# Antibody Fv designs against UPF0250 protein BUCNMO_368

The target is BUCNMO_368, a small UPF0250 family protein from Enterobacterales.

Target sequence: MEKKLKSMLTFPCSFTYKIIGTANPELVDNIIKVIQLQIPGDYTPQIKSSNKGNYISISVTIHANNLFQIKNLYYELSKINMVKIIF

Starting Fv: VH: QVQLQESGPGLVKPSETLSLTCTVSGGSIDDYLWSWIRQPPGKGLEWIGYIFGEDVTSYNPSLRSRVTISVDTSKNQFSLKLSSVTAADTAVYYCARSSLEESPQNGDDAIWGQGTMVTVSS VL: DIQMTQSPSSLSASVGDRVTITCQASQDIGDHLNWYQQKPGKAPKLLIYDASNLQTGVPSRFSGSGSGTDFTFTISSLQPEDIATYYCQQDFMGLVTFGLGTKVDIK

This is the structural model for those sequences.
């Protein structure tokens, strides 16, 4: 992952996380709070429910100045209990 | 009881596409993570990729350019296509189900198929 | 790519012995490490998830510990039915890598 990101990115850039998490009304808000703490901005996440509705897929795009921001935000997002997988 | 069964050709010619299907019985394909894993004879396990839903995929970077995993919800099946095969792709291929929940519940997490041998040979 | 270095590649021990297997990740993966058992001709079976949690139905003689880059799997008292190959497997950041495996035999 890390080596692939370095070879594909020129900073500053837009970077999109895709997140799978529990279908809980607060999940999107908690994701945005974590992002806002590190990279303040206006965010318009794209949300899709799973077929049985137990999970949601969230796509959110950030404006990153360096690879450290991308890696650190991935780590902080992974601490949210409702988050299952971050791509 | 949920069971997974791999099916497909046991012999594939070099340069062709390996195509396998995993049939899920005794349970729904929805809301689980579905994986393909392979094991060359006498060697270790290699993760190929997984799919969640119909379009959320992750693939092994070394295989990504040749791999497609897809779901057919109407048949309760998911599939693997691996293009441009060589002898190095000879392996037992497993399909597997994983729950997204951190704590194992009901004893049905990490369910694997029996595996199917695929040989790549002229 | 995260690489997993699993040691030893094989070992032999007597029934009742304590067996220890290690895995090292090439970067910090938190506790995102699992341990699998595979007997000949069978599919792998999950024993330990998230470094230290025992999967339902797995005997308590199996345990795991560690975080970050260094992880340990232990069989406290080796039994004849524990003859198998053991794999560590990381799943950090949506990718999966298996260690090369450790073959465990009885002396």
């Amino acid at each position: 992952m890390e080596k692939k990101l370095k070879s594909m990115l020129t900073f500053p850039c837009s970077f999109t996380y895709k997140i799978i998490g529990t279908a809980n009304p607060e999940l999107v808000d908690n994701i945005i709070k974590v992002i806002q703490l590190q990279i303040p901005g206006d965010y318009t996440p794209q949300i899709k429910s799973s077929n049985k509705g137990n999970y949601i897929s969230i796509s959110v795009t950030i404006h990153a100045n360096n690879l450290f921001q991308i890696k650190n935000l991935y780590y902080e997002l992974s601490k949210i209990n409702m988050v299952k997988i971050i791509f | 009881q949920v069971q997974l069964q791999e099916s497909g050709p046991g012999l594939v010619k070099p340069s062709e596409t390996l195509s396998l299907t995993c049939t899920v019985s005794g349970g729904s394909i929805d809301d689980y993570l579905w994986s393909w894993i392979r094991q060359p004879p006498g060697k270790g396990l290699e993760w190929i990729g997984y799919i969640f839903g119909e379009d959320v995929t992750s693939y092994n970077p070394s295989l990504r350019s040749r791999v497609t995993i897809s779901v057919d919800t109407s048949k309760n099946q998911f599939s693997l296509k691996l293009s441009s095969v060589t002898a190095a792709d000879t392996a037992v291929y497993y399909c597997a189900r994983s729950s997204l929940e951190e704590s194992p519940q009901n004893g049905d997490d990490a369910i694997w198929g029996q595996g199917t041998m695929v040989t790549v040979s002229s | 790519d995260i690489q997993m270095t699993q040691s030893p590649s094989s070992l032999s021990a007597s029934v009742g012995d304590r067996v220890t297997i290690t895995c090292q990740a090439s970067q910090d993966i938190g506790d995102h490490l699992n341990w699998y058992q595979q007997k000949p001709g069978k599919a792998p079976k999950l024993l330990i998830y998230d470094a230290s949690n025992l999967q339902t139905g797995v005997p308590s003689r199996f345990s795991g510990s560690g975080s970050g880059t260094d992880f340990t799997f232990t069989i406290s008292s080796l039994q004849p039915e524990d003859i198998a190959t053991y794999y560590c497997q990381q799943d950090f950041m949506g990718l999966v890598t298996f260690g090369l495996g450790t073959k465990v035999d009885i002396k």

The site spans a strand surface (K18, I20, Y55, K84, I85, F87), the S50–N54 loop and the helix carrying Y74. VH initially covers the strands and loop, while VL meets the helix. Binder residues carry a VH or VL prefix, and unprefixed residues belong to the target. Numbering is sequential along each chain.

All structures and changes in binding described here are computed, with none measured. Each design is compared with the parent, the best design up to that point.

## VH S28T, VH D31S, VH D55N and VL M93E

Together these swaps make a much poorer predicted binder. In the parent, VH D31 hydrogen-bonds to the S50–N54 loop, VH D55 forms a salt bridge with K48, VL M93 lies against Y74 and VH S28 grazes K52. The variant has no reliable modelled pose, so the loss cannot be traced to one swap.

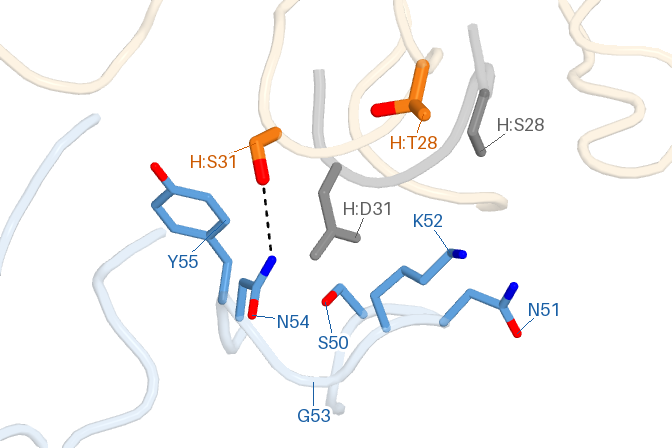
VH D31S and VH S28T beside target S50–Y55, with old side chains in gray, new ones in orange and target residues in blue. Here and below, any dashes link polar atoms that lie close in one sampled model; only those that persist from model to model count as bonds in the text.

## VH D30E

Predicted affinity falls with VH D30E. Glutamate keeps this CDR-H1 position's hydrogen bond to N51 but gives up contact with K52, and neighbouring VH D31 loses its bonds to the K52 and N54 backbone. The charge is unchanged, so the extra methylene probably spoils the close fit between the loops.

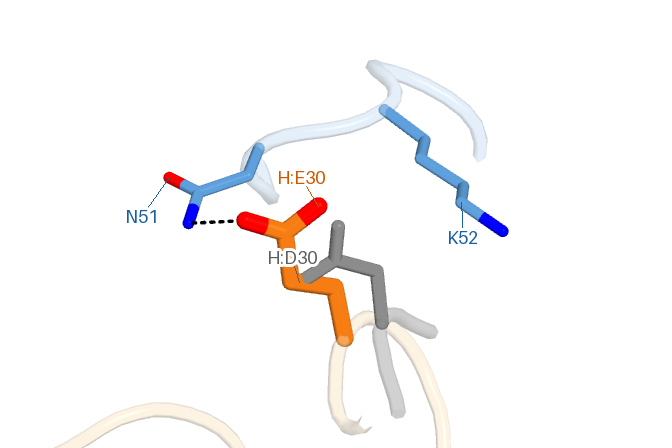
VH D30E with target N51 and K52.

## VH V56S

VH V56S is expected to enhance affinity, and this design becomes the parent. Valine in CDR-H2 rests against K18, I20 and F87, whereas serine retains only F87. Adjacent VH D55 gains a salt bridge with K18. A small polar side chain may suit the lysine's surroundings better than a branched hydrophobic one.

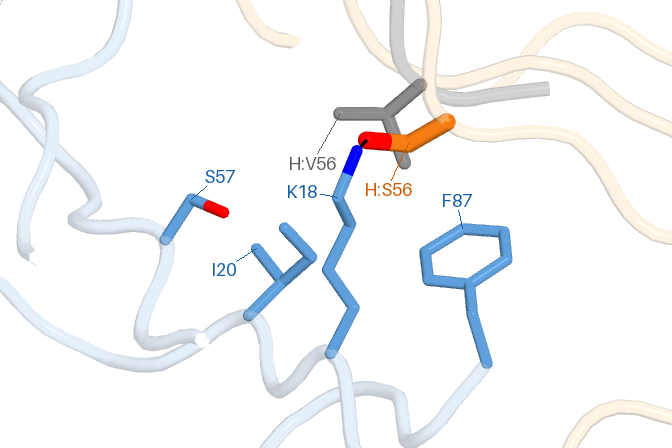
VH V56S with target K18, I20, S57 and F87.

## VH E101D, VL G30R, VL H32R and VL M93Y

Predicted affinity rises with this set, and all four swaps carry forward. VL R30 reaches the helix where glycine had no stable contact, lying against Y75 and K79 and hydrogen-bonding to the S78 backbone. VL Y93 keeps methionine's contact with Y74 and adds a hydrogen bond from its own backbone, while VL R32 only brushes K84.

In CDR-H3, the shorter VH D101 still bonds to Y55 but loses its packing there and the K84 salt bridge. Elsewhere, VL D28 meets Y75 and VL L95 meets M1. Broader coverage of the helix may explain the gain, though no swap is isolated.

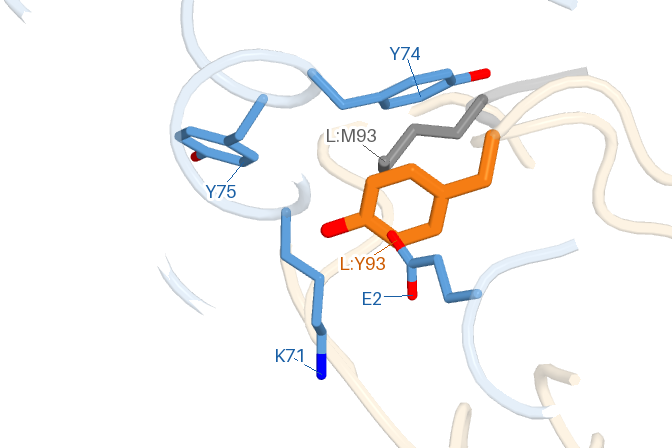
VL M93Y with target E2, K71, Y74 and Y75.

## VH L100I

VH L100I is expected to hurt binding. Both isomers contact Y55, K84 and I85 from CDR-H3, but with isoleucine VH D31 loses its bond to the N54 backbone, VH F52 leaves S50 and VL L95 leaves M1. Branching closer to the backbone may nudge the Fv out of position.

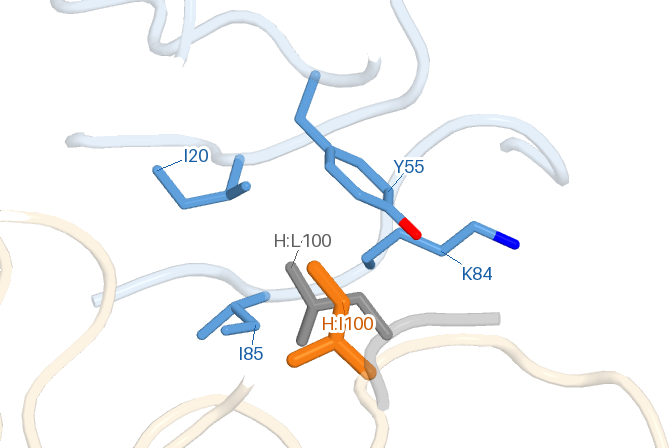
VH L100I with target I20, Y55, K84 and I85.

## VH S56L

VH S56L leaves predicted affinity about level, so serine stays. Leucine adds contact with I20 and keeps F87, but K18 loses both its hydrogen bond from VH S56 and its salt bridge with VH D55. Hydrophobic packing seems to offset the lost polar bonds, which suggests that this position need not be polar.

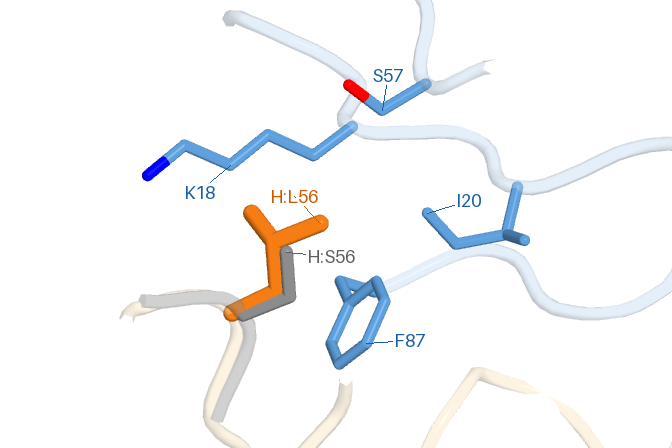
VH S56L with target K18, I20, S57 and F87.

## VH D108E

Predicted affinity hardly moves with VH D108E, and the swap is not kept. Neither acid makes lasting contact with the target from this part of CDR-H3. VH Y50 picks up I85, with no evident benefit.

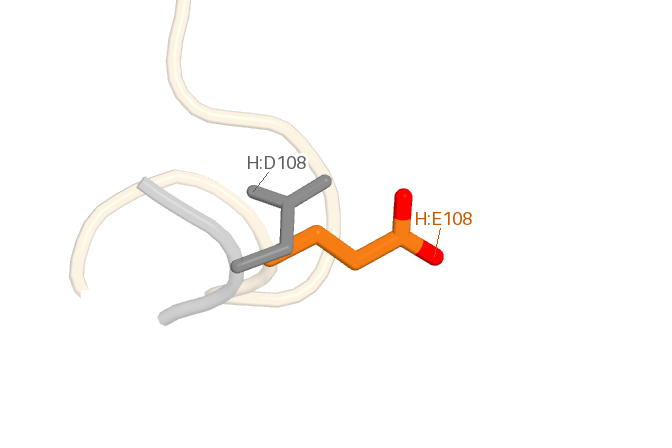
VH D108E, with no target residue near enough to draw.

## VH D30E, VH Y50F, VH F52N and VL Y93I

This combination is expected to reduce affinity. The pose shifts, and VL I93 trades Y74 for S78, V83 and I86, pairing its backbone with K84 and I86. VH F50 keeps F87 and adds I85, while VH E54 gains a salt bridge with K48.

However, VH N52 touches only F87, where phenylalanine covered I20, S50 and Y55. VH E30 scarcely reaches N51, and VH D31 moves toward N51 at the expense of S50 and K52. The new contacts apparently cannot repay these losses.

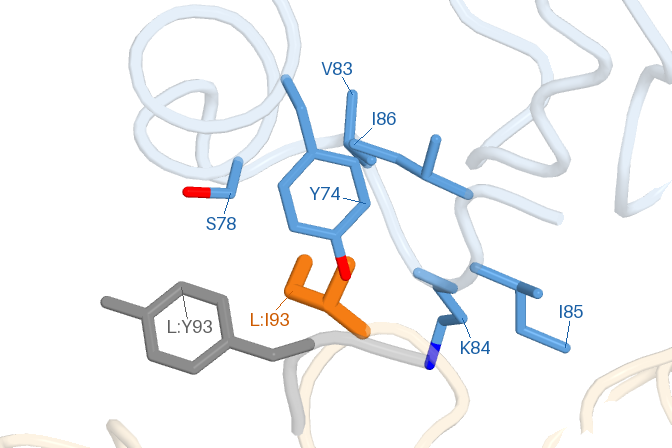
VL Y93I with target Y74, S78 and V83–I86, the old binder laid onto the new pose.

## VL Y93A

VL Y93A gives a poorer predicted binder. Tyrosine in CDR-L3 packs against Y74 and bonds to it through the backbone, whereas alanine only skims Y74 and I86. VL D28 also loses Y75, although VH Y50 gains I85. A methyl group is probably too small to support VL against the helix.

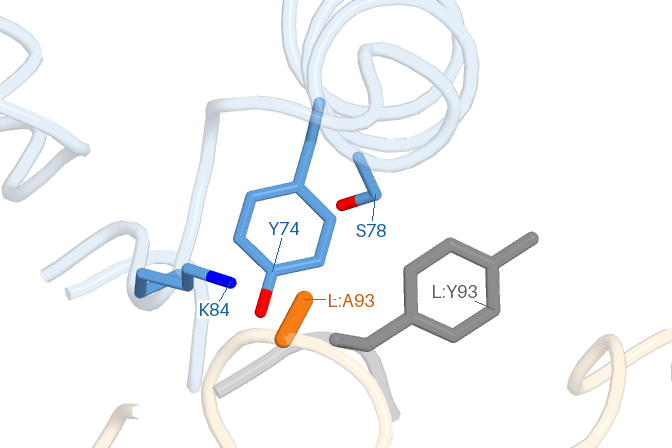
VL Y93A with target Y74, S78 and K84, the old binder laid onto the new pose.

## VL Y93F

With VL Y93F, predicted affinity is essentially unchanged, and tyrosine stays. Phenylalanine, like alanine, loses the backbone bond and makes only glancing contact with Y74 and I86, while framework residue VH R64 gains K4. The contacts do not clearly explain the difference from alanine, but the outcomes suggest that ring bulk matters more than the hydroxyl.

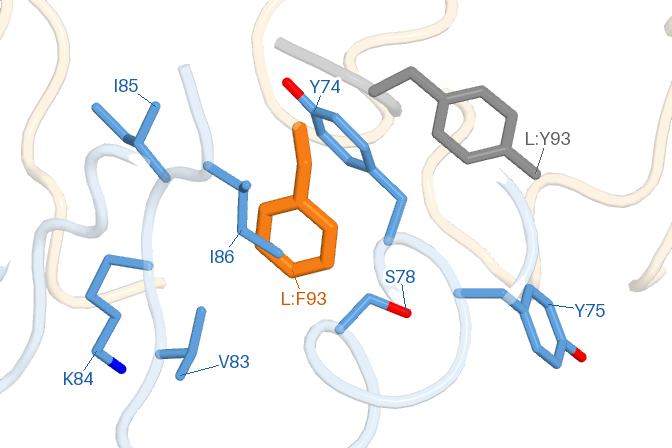
VL Y93F with target Y74, Y75, S78 and V83–I86.

## VH D30E, VH L100S, VL Y93R and VL G94V

Predicted affinity decreases sharply with these swaps. In a shifted pose, VH S100 loses leucine's hold on Y55, K84 and I85, and VH E30 barely reaches N51. VL R93 leaves Y74, and VL V94 lacks glycine's backbone bonds to Y74 and I86.

VH D31 also loses bonds to S50 and the N51 and K52 backbone. VH F52 gains K18 and F87, but damage across the site probably outweighs that.

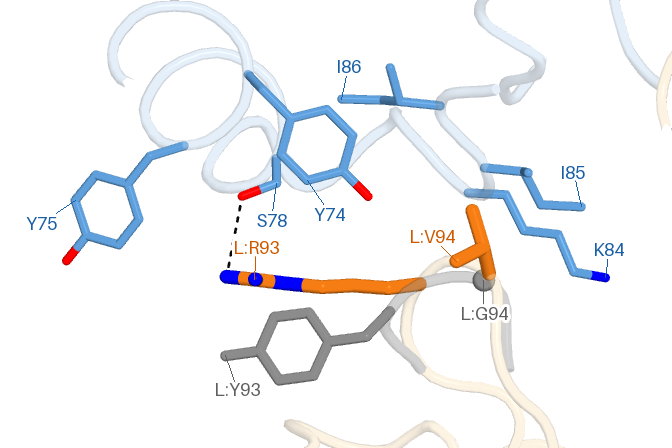
VL Y93R and VL G94V with target Y74, Y75, S78 and K84–I86, the old binder laid onto the new pose.

## VL G94L

On its own, VL G94L is expected to hurt. Leucine reaches M1 and F87 but forfeits the backbone bonds to Y74 and I86, as valine did. The VH D55–K48 salt bridge and the VL contacts of D28 with Y75 and L95 with M1 also go, while VH D101 regains Y55 packing and K84, and VH F52 gains F87. Glycine likely lets the CDR-L3 backbone approach more closely than a bulky residue allows.

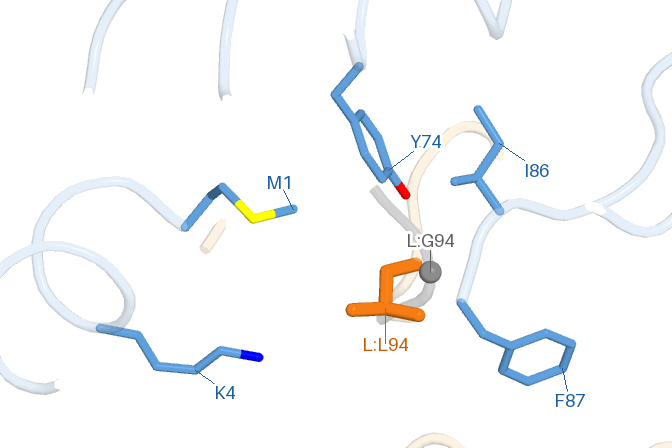
VL G94L with target M1, K4, Y74, I86 and F87.

## VH D31S

VH D31S alone makes predicted affinity fall steeply. Aspartate bonds to S50, N54 and the backbone of N51, K52 and N54, and lies against K52 and Y55. Serine keeps only the N51 backbone bond and a contact with S50, and VH F52 loses S50.

A carboxylate can accept several hydrogen bonds at once, a role that a short hydroxyl apparently cannot fill. This swap may also account for much of the first design's loss.

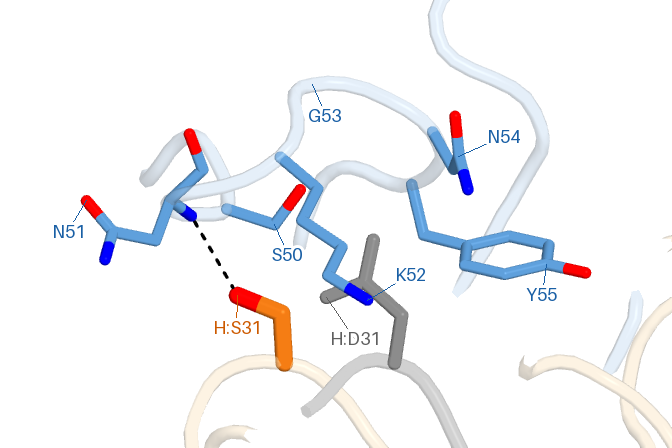
VH D31S with target S50–Y55.

## VH E102K

Predicted affinity increases with VH E102K, which joins the parent. Glutamate in CDR-H3 only grazes N81 and K84, and lysine has no persistent target contact. Elsewhere VH F52 gains F87, VH L100 gains I20 and VH D101 packs against Y55, while VL L95 loses M1.

Charge pairing does not explain this, since a positive residue replaces an acid near K84. The benefit is probably indirect, through better seating of VH on the strands.

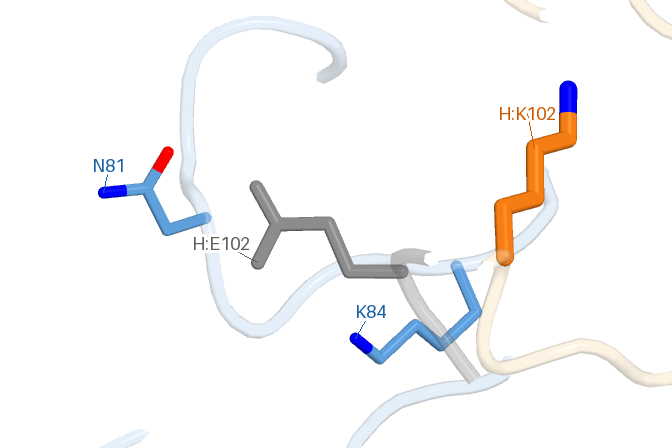
VH E102K with target N81 and K84.

## VL R32I

VL R32I is expected to make little difference, and arginine stays. The CDR-L1 arginine just brushes S78 and K84, and isoleucine makes no stable contact. VL Y93 gains K71 and VL L95 regains M1. Arginine here seems to contribute little, despite arriving in a favorable set.

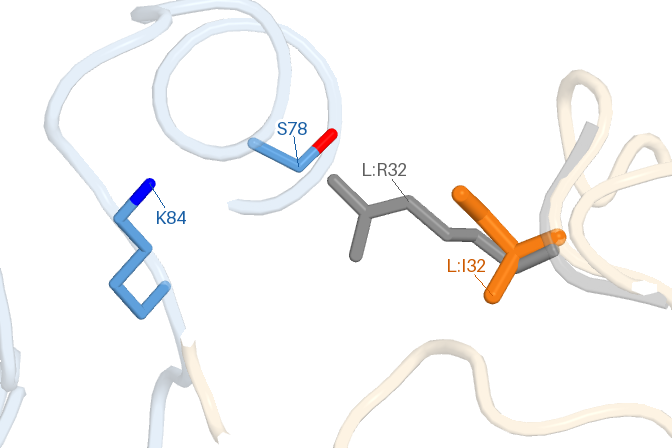
VL R32I with target S78 and K84.

## VH D31G, VH D101Y, VL D28L and VL F92K

These swaps are expected to reduce affinity greatly. They remove the VH D31 loop anchor, the VH D101 carboxylate that engages Y55 and K84, the VL D28 group that bonds to Y75, and the VL F92 ring against Y75 and S78. No dependable pose emerges. Losing VH D31 is a plausible cause given the serine result, but the others may contribute.

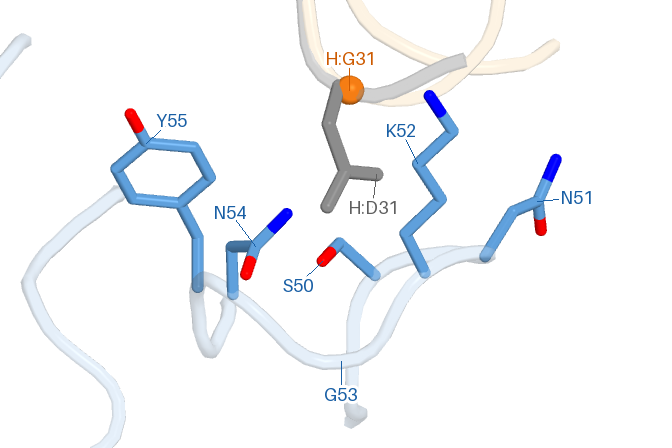
VH D31G with target S50–Y55, the variant laid onto the parent's pose.

## VH F52K, VH S56R, VH L100H and VL L95F

This set yields a far poorer predicted binder, whose placement on the target is uncertain. In the parent, VH F52 and VH L100 both cover I20 and Y55, VH S56 bonds to K18, and VL L95 hardly touches M1. Polar or charged groups on the hydrophobic patch, and arginine beside K18, are likely mismatches, though their effects cannot be separated.

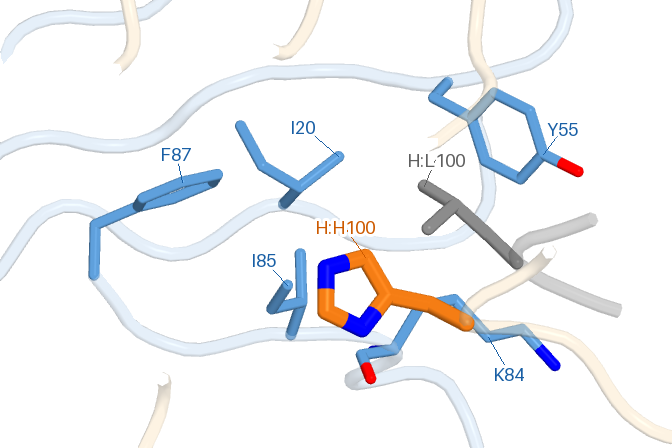
VH L100H with target I20, Y55, K84, I85 and F87, the variant laid onto the parent's pose.

## Final design and what the target favors

The best design carries VH V56S, VH E101D, VH E102K, VL G30R, VL H32R and VL M93Y. It is a much better predicted binder than the starting Fv, with a confidently modelled interface.

Final Fv: VH: QVQLQESGPGLVKPSETLSLTCTVSGGSIDDYLWSWIRQPPGKGLEWIGYIFGEDSTSYNPSLRSRVTISVDTSKNQFSLKLSSVTAADTAVYYCARSSLDKSPQNGDDAIWGQGTMVTVSS VL: DIQMTQSPSSLSASVGDRVTITCQASQDIRDRLNWYQQKPGKAPKLLIYDASNLQTGVPSRFSGSGSGTDFTFTISSLQPEDIATYYCQQDFYGLVTFGLGTKVDIK

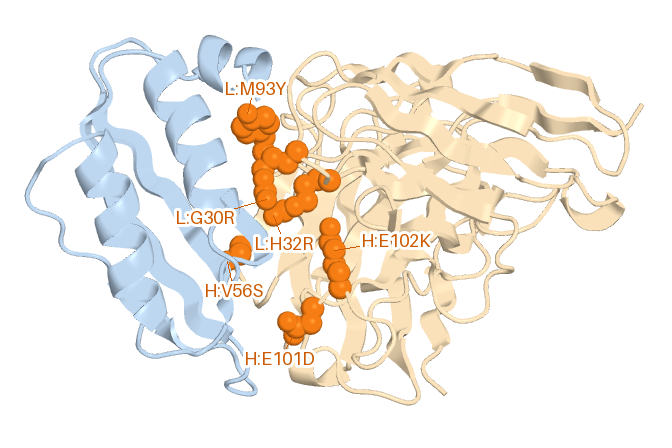
The whole final complex, with the target pale blue, the binder pale orange and side chains that differ from the start as orange spheres.

At the S50–N54 loop, the predictions favor short acids: above all VH D31, with VH D30 beside it. On the strands they favor hydrophobic cover from VH Y50, VH F52 and VH L100, where even the leucine's shape matters. Around that patch, VH D55 and VH S56 engage K18, and VH D101 engages Y55 and K84. Serine is preferred to valine at VH 56, although leucine does about as well, and lysine is preferred to glutamate at VH 102.

On the helix side, the predictions favor an aromatic ring at VL 93 and glycine at VL 94. VL D28, VL R30 and VL F92 cover Y75 and S78, though none is tested alone. VL 32 and VH 108 tolerate the swaps tried.

The changes to avoid are removing the VH D31 carboxylate, lengthening VH D30, reshaping VH L100, shrinking VL Y93 to alanine and adding bulk at VL G94. Polar replacements for VH F52 or VH L100 also look unfavorable, although they appear only in combined swaps.